A two-helix minibinder against a rhodanese-like domain

The site on this target, a rhodanese-like domain-containing protein from Myxococcia, poses a problem of mixed chemistry: one small binder must suit acidic, nonpolar and backbone groups lying close together. One stretch runs from helical Ile54 and Thr55 into a loop bearing Leu57, Asp58, Pro59 and Asp60. The other leaves a helix at Arg81, Ala82 and His83 and continues as a loop through Gly84, Phe85, Met86 and Asn87. All structures and effects described here are computed, and none rests on a binding measurement.

Target sequence: MPQQCDWDISVEDLKALLDRDAKFEFIDVREEGEFAVSNLGAELVPLSTVPERITTLDPDAHIVVHCKSGGRSAHAVKIMRAHGFMNTWNVQGGMIAWIDRIDGSLPLG

Starting binder: SNEEERQREIQRLLAEISAIGQVIFDLMRMRERVEEELRRSPENAAVKIAIIVTLQRMIDFLRRIRERLRERVRELQ

Structure prediction before any mutation:
Amino acid sequence: MPQQCDWDISVEDLKALLDRDAKFEFIDVREEGEFAVSNLGAELVPLSTVPERITTLDPDAHIVVHCKSGGRSAHAVKIMRAHGFMNTWNVQGGMIAWIDRIDGSLPLG
Amino acid sequence: SNEEERQREIQRLLAEISAIGQVIFDLMRMRERVEEELRRSPENAAVKIAIIVTLQRMIDFLRRIRERLRERVRELQ
Repeated sequence: MPQQCDWDISVEDLKALLDRDAKFEFIDVREEGEFAVSNLGAELVPLSTVPERITTLDPDAHIVVHCKSGGRSAHAVKIMRAHGFMNTWNVQGGMIAWIDRIDGSLPLG
Repeated sequence: SNEEERQREIQRLLAEISAIGQVIFDLMRMRERVEEELRRSPENAAVKIAIIVTLQRMIDFLRRIRERLRERVRELQ
């Protein structure tokens, strides 16, 4: 996968976090209609609402952001890091990569 | 205008917040490395503990400064 931002993690890295029940903020920046089709249990925060949501997030939190393909979430990660969220990571390839490499049973929203 | 001056101040504060956040992050990583070394080896345990305590104090101080800056941004918004 081509790099989508400076702070990408793989879907395999995300699976490892989820499998060990790691403590992190898990954010899905897709729209509600996409989320309703399938999701990974993340908090739904549509991209346009990220600036509001980050006013109540802990700036030191480990944060993982995904979307459909990694583009919107890469943008969200850049916004968040500009606001001091230095432990914020983008899931490279998003739901598409997740379905391709981790769980092919999920429909794509 | 006064709105332009306010927006410039918000951007300046956000830059300071981001810079402080980076320092906090680096200090937290340093603390984690020393904590791991302490877990692996008792050698120089007292020194390692002193380093961890010092790093934590620096982190706590910077967190207080950052929160004051975040409050200032909220006041200007």

The binder has 77 residues. On its first helix, Leu14 rests against the target's His83, and Phe25 against Met86 and Asn87. On its second, Arg63 and Arg66 form salt bridges with the target's Asp60, while Arg66 and Arg70 lie against Pro59. Each round mutates the incumbent, the best binder so far, and is judged against it.

Round 1. Isoleucine 17 to valine and serine 18 to proline, both on the first helix, together score below the starting design. The original residues only graze the target, Ile17 at His83 and Gly84, and Ser18 at Arg81, Ala82, Gly84 and Met86. The variant cannot be placed reliably on the target. Proline lacks the amide hydrogen needed in mid-helix, which makes it a likely cause, but the two mutations are not separated. Neither is kept.

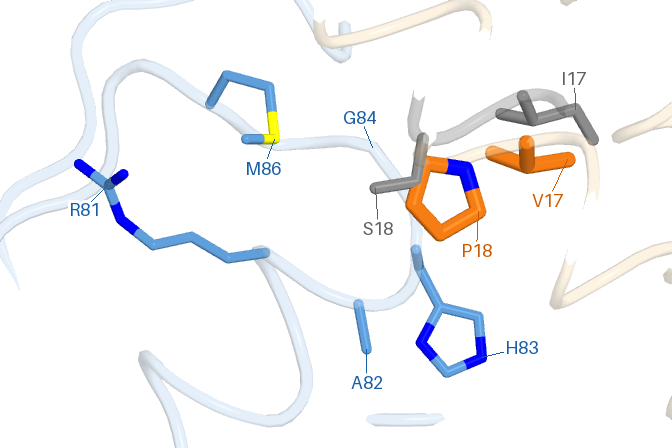
Serine 18 to proline and isoleucine 17 to valine near the target's Arg81 to Gly84 and Met86, with old side chains in gray, new ones in orange and target residues in blue. The close-ups each come from a single predicted structure, whose polar contacts are dashed; the text follows the consensus of the predictions, so the two can differ.

Round 2. Glutamine 22 to methionine and phenylalanine 25 to valine on the first helix come with arginine 63 to phenylalanine and arginine 70 to lysine on the second. The set is predicted to be very harmful, and the binding mode becomes uncertain. Gln22 only brushes the target's Met86, but the other mutations shrink the side chain covering Met86 and Asn87, remove a charge paired with Asp60 and replace the arginine on Pro59. Any of these could contribute, and the starting design stands.

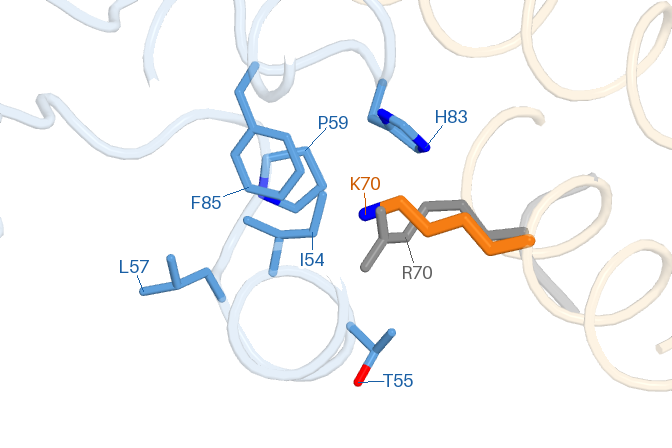
Arginine 70 to lysine, laid onto the earlier pose near the target's Ile54, Thr55, Leu57 and Pro59.

Round 3. With glycine 21 to serine and phenylalanine 25 to tyrosine, both on the first helix, the design scores above the incumbent. Gly21 scarcely reaches the target's Gly84 and Met86, whereas Ser21 fits against both and forms a hydrogen bond to the Gly84 backbone. A glycine leaves its backbone accessible, and a short hydroxyl side chain can plausibly use that opening. Tyr25 covers Met86 and Asn87 as phenylalanine does. The new contacts point to serine, although it is not tested alone, and both mutations are carried forward.

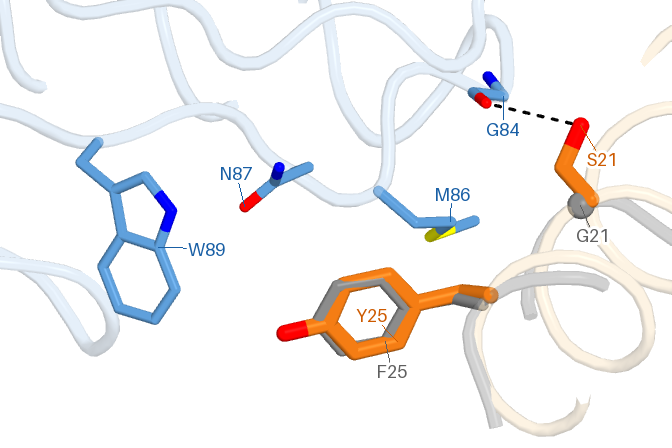
Phenylalanine 25 to tyrosine and glycine 21 to serine beside the target's Gly84, Met86, Asn87 and Trp89.

Round 4. Leucine 14 to arginine and glutamine 22 to leucine, on the first helix, score far below the incumbent. Leu14 lies against the target's His83, but Arg14 finds no lasting partner. Position 22 remains at the fringe of Met86, and the binder's Ser21 loses its contact with that methionine. Trading a compact nonpolar group for a long charged one at position 14 seems the likelier cost. The pair is discarded.

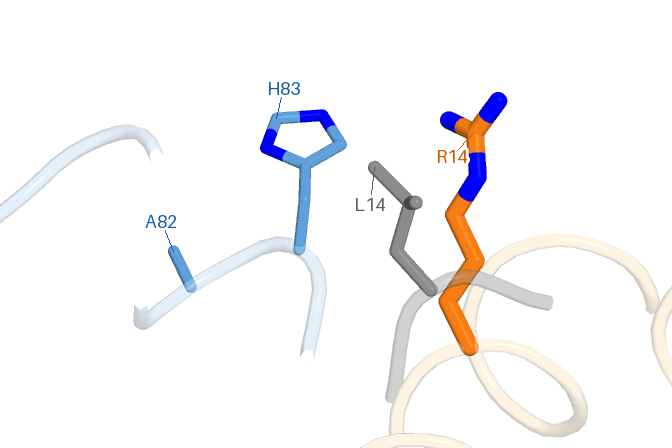
Leucine 14 to arginine near the target's Ala82 and His83.

Round 5. Tyrosine 25 to phenylalanine on the first helix accompanies three mutations on the second: arginine 63 to glutamate, glutamate 67 to arginine and arginine 70 to glutamine. The combination is predicted to do great harm, and no dependable complex emerges. Phenylalanine simply restores the original residue, and Glu67 has no regular target partner to lose. More suspect are Glu63, which puts an acid where arginine pairs with the target's Asp60, and Gln70, which shortens a side chain resting on Pro59. None is retained.

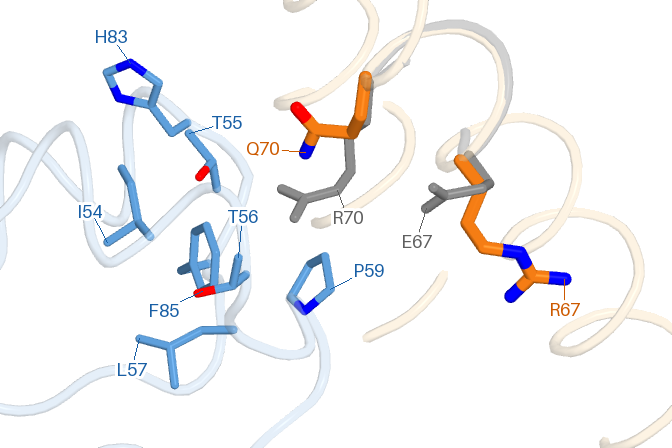
Arginine 70 to glutamine and glutamate 67 to arginine, laid onto the earlier pose near the target's Ile54 to Leu57 and Pro59.

Round 6. Serine 18 to histidine, on the first helix, is predicted to be harmless, scoring about level with the incumbent. In the incumbent, Ser18 forms a hydrogen bond to the backbone of the target's Ala82. Histidine gives this up and instead lays its ring against Ala82 and Met86. The added surface contact apparently offsets the lost bond, and with no gain, serine stays.

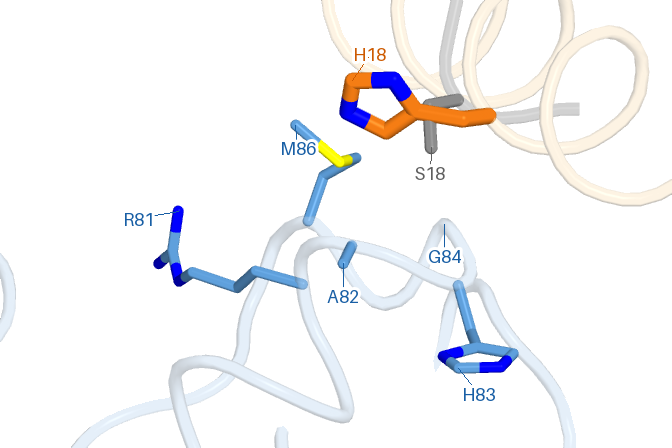
Serine 18 to histidine beside the target's Arg81 to Gly84 and Met86.

Round 7. Serine 21 to lysine on the first helix and arginine 66 to glutamine on the second put the design far below the incumbent. The model no longer settles on a placement. Lysine is probably too long for the close approach serine makes to the target's Gly84, and neutral glutamine cannot reproduce the salt bridge to Asp60 that Arg66 forms while lying on Pro59. Their separate costs are unknown, and both are dropped.

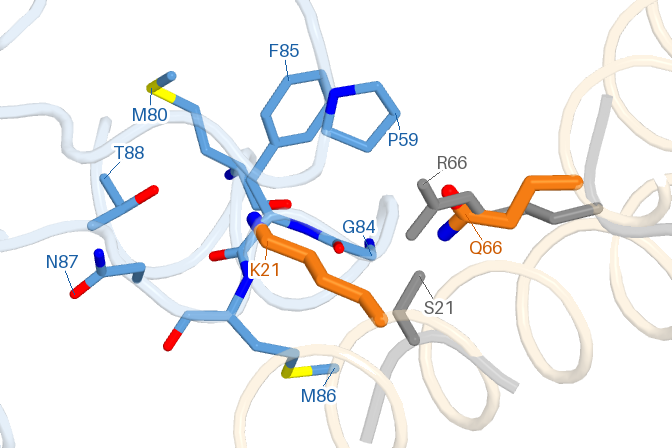
Serine 21 to lysine and arginine 66 to glutamine, laid onto the earlier pose near the target's Pro59 and Gly84 to Asn87.

Round 8. Arginine 63 to aspartate and arginine 66 to glycine, a turn apart on the second helix, are predicted to be severely harmful. Both arginines pair with the target's Asp60, and without them the binder's position is undefined. Aspartate would be expected to repel the acidic loop, while glycine offers no side chain to Pro59 and tends to weaken a helix. The arginines remain.

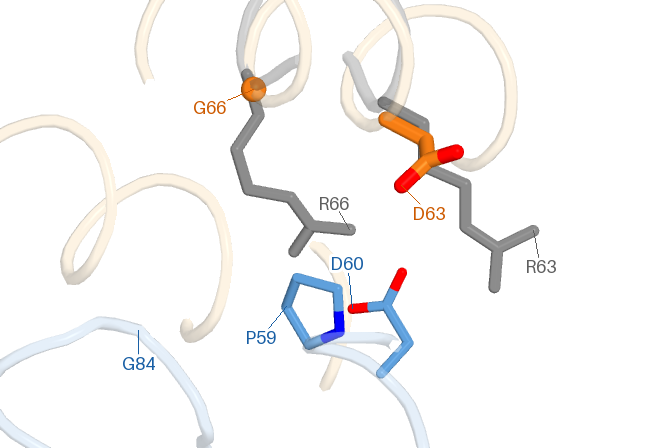
Arginine 63 to aspartate and arginine 66 to glycine, laid onto the earlier pose near the target's Pro59, Asp60 and Gly84.

Round 9. Arginine 70 to leucine, on the second helix, scores far below the incumbent. Arg70 lies against the target's Pro59, and leucine might seem a natural partner for that nonpolar ring, yet the variant yields no trustworthy arrangement. The result suggests that arginine's reach or its polar tip matters here, beyond the hydrocarbon contact. Arg70 is kept.

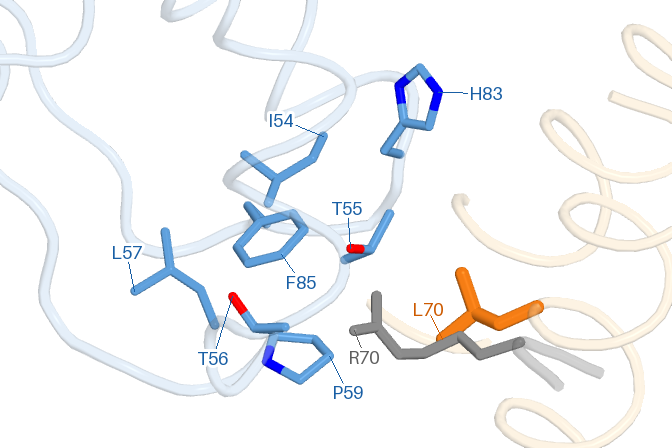
Arginine 70 to leucine near the target's Ile54 to Leu57 and Pro59.

Round 10. Serine 18 to valine, on the first helix, is predicted to be helpful. The hydrogen bond to the backbone of the target's Ala82 gives way to nonpolar contact with the same residue. Since histidine also dispenses with that bond at no net cost, it appears to be worth little. Valine may do better than either because its compact hydrocarbon matches alanine without burying polar atoms. Val18 joins the incumbent.

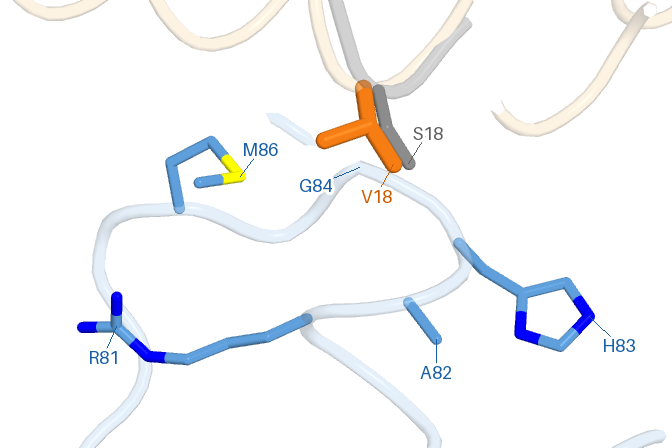
Serine 18 to valine beside the target's Arg81 to Gly84 and Met86.

Round 11. The binder takes isoleucine 24 to valine and aspartate 26 to asparagine on its first helix, with methionine 58 to isoleucine and glutamate 67 to alanine on its second. The result scores above the incumbent. Position 24 just skims the target's Asp60 before and after, and the other three make no persistent target contact.

The differences appear elsewhere. The binder's Arg70 gains a hydrogen bond to the Ile54 backbone and firms up its contact with Pro59, Arg74 meets Thr55, and Ser21 loses touch with Met86. Removing two negative charges may suit a binder facing an acidic loop, or the helices may settle differently, but no single mutation can be credited. All four go forward.

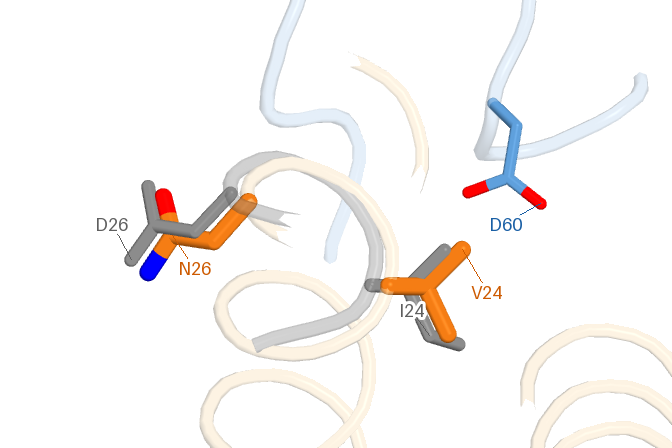
Isoleucine 24 to valine and aspartate 26 to asparagine, shown with the target's Asp60.

Round 12. Glutamate 32 to aspartate, on the first helix, leaves the score essentially unchanged. Neither side chain engages the target consistently, so shortening it while keeping the charge has little evident consequence. The incumbent retains Glu32.

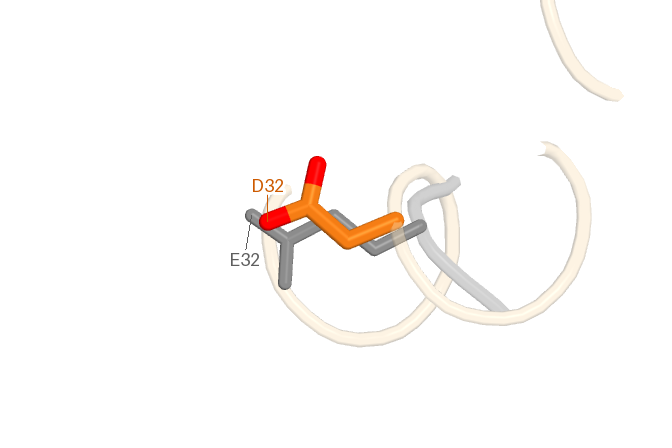
Glutamate 32 to aspartate, with no target residue close enough to be drawn.

Round 13. Serine 21 to asparagine, on the first helix, is predicted to be strongly harmful. Asparagine still touches the target's Gly84, but its hydrogen bond goes to the backbone of His83 instead. The binder's Val18 moves from Ala82 to His83, Leu14 loses His83, and Arg63 loses a salt bridge to the target's Asp58. A modestly larger side chain thus seems to shift the binder, disturbing contacts on both helices. Serine is retained.

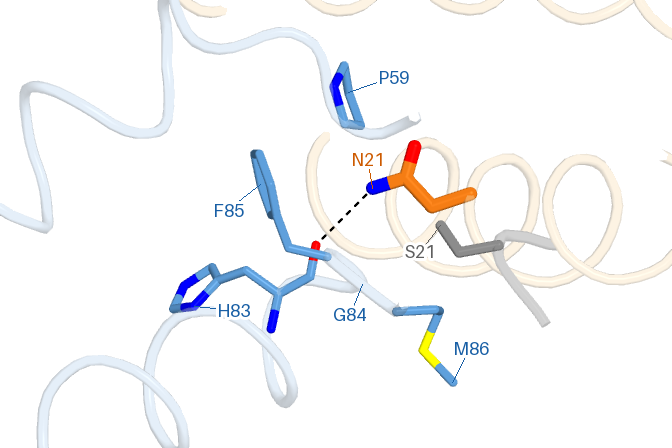
Serine 21 to asparagine near the target's Pro59 and His83 to Met86.

Round 14. For serine 21 to phenylalanine, on the first helix, the score falls far below the incumbent's. The ring cannot supply serine's hydrogen bond to the target's Gly84, and no credible complex is found. Together with the asparagine and lysine variants, this suggests that position 21 has room only for a very small residue. Ser21 stays.

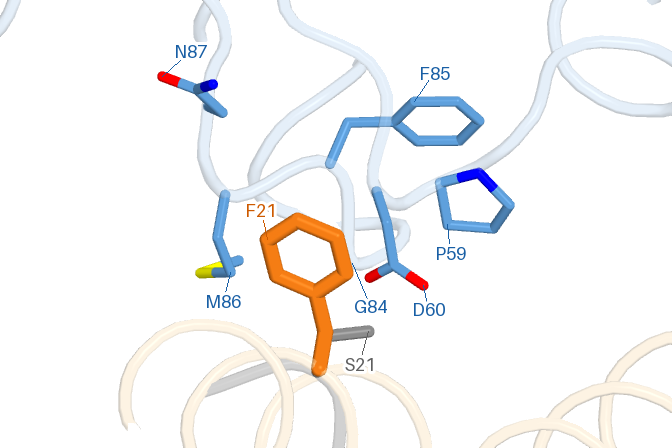
Serine 21 to phenylalanine, laid onto the earlier pose near the target's Pro59, Asp60 and Gly84 to Asn87.

Round 15. Tyrosine 25 to leucine, on the first helix, scores above the incumbent. Leucine covers the target's Met86 and Asn87 just as tyrosine does, so an aromatic ring appears unnecessary. The binder's Arg74 leaves Thr55, and the contacts alone do not explain the gain. Leucine's strong helix preference or a closer fit to methionine may contribute. Leu25 is adopted.

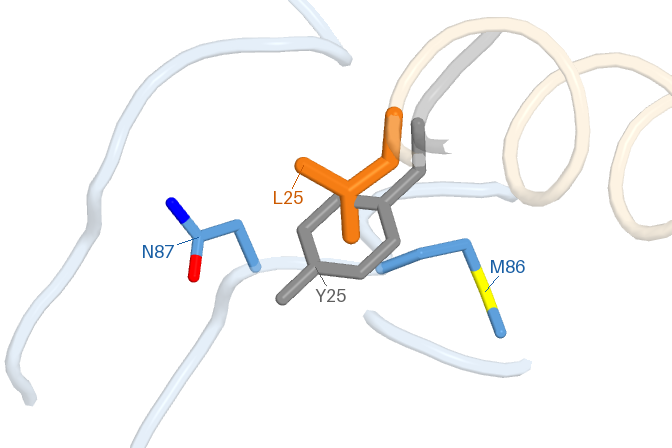
Tyrosine 25 to leucine against the target's Met86 and Asn87.

Round 16. Glutamine 22 to leucine and leucine 25 to methionine, on the first helix, are jointly predicted to be harmless but bring no advantage. Leu22 makes fuller contact with the target's Met86 than glutamine does, while Met25 keeps Met86 and loses Asn87. The binder's Arg74 returns to Thr55. These gains and losses may cancel, and the incumbent stands. That Leu22 is tolerated here adds to the suspicion against Arg14 in round 4.

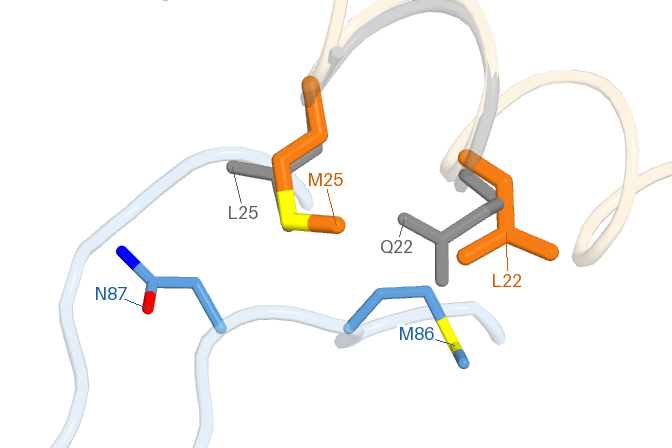
Leucine 25 to methionine and glutamine 22 to leucine beside the target's Met86 and Asn87.

Round 17. Leucine 14 to valine and isoleucine 17 to valine, on the first helix, score below the incumbent. Val14 loses leucine's contact with the target's His83 and only grazes Ala82, while position 17 stays marginal to His83 and Gly84. The binder's Val18 shifts from Ala82 to His83, as it does in round 13. The shorter reach at position 14 is a plausible cause, though Val17 may share the cost. Neither is kept.

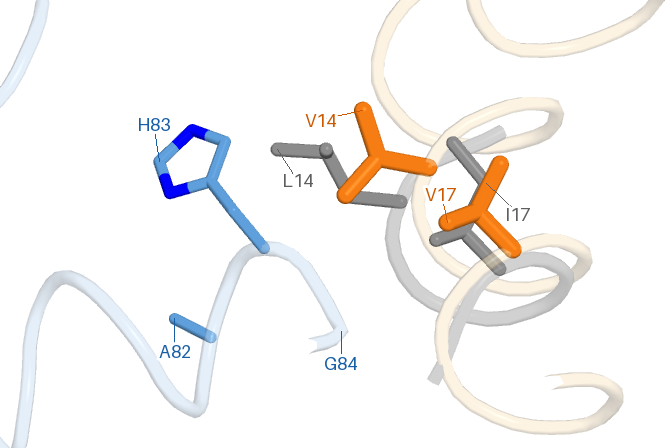
Leucine 14 to valine and isoleucine 17 to valine near the target's Ala82, His83 and Gly84.

The best design overall is the one from round 15. It scores far above the start and has a confidently predicted interface. Its mutated positions are Val18, Ser21, Val24, Leu25, Asn26, Ile58 and Ala67.

Final binder: SNEEERQREIQRLLAEIVAISQVVLNLMRMRERVEEELRRSPENAAVKIAIIVTLQRIIDFLRRIRARLRERVRELQ

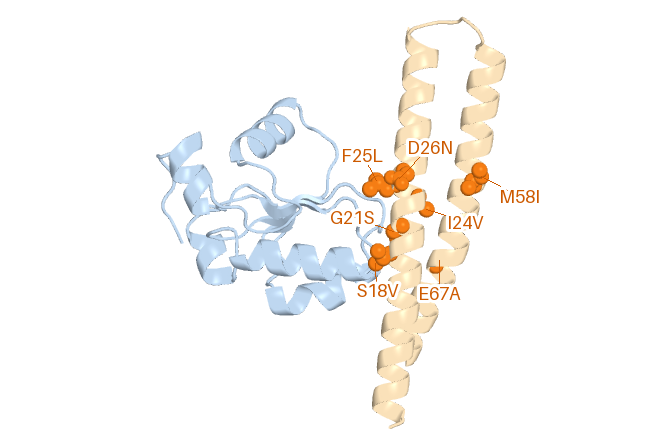
The whole final complex, with the target in pale blue, the binder in pale orange and side chains that differ from the start as orange spheres.

The predictions favor a first helix that offers this target a mostly nonpolar ridge with one small polar residue. The binder's Leu14 reaches the target's His83, compact Val18 lies against Ala82 and Met86, Leu25 covers Met86 and Asn87, and Met28 rests on Asp60. In the middle, Ser21 forms a hydrogen bond to the Gly84 backbone, and every larger residue tried there scores far lower.

On the second helix, the predictions favor three arginines. The binder's Arg63 pairs with the target's Asp58 and Asp60, Arg66 pairs with Asp60 while lying on Pro59, and Arg70 spans Pro59 to reach the Ile54 backbone. Every variant that replaces any of them scores far lower, although only Arg70 is tested alone. The clearest things to avoid are bulk at binder position 21 and leucine at 70. Combined mutations also argue against acidic or neutral residues at 63 and 66, a charged or shortened side chain at 14, and proline at 18.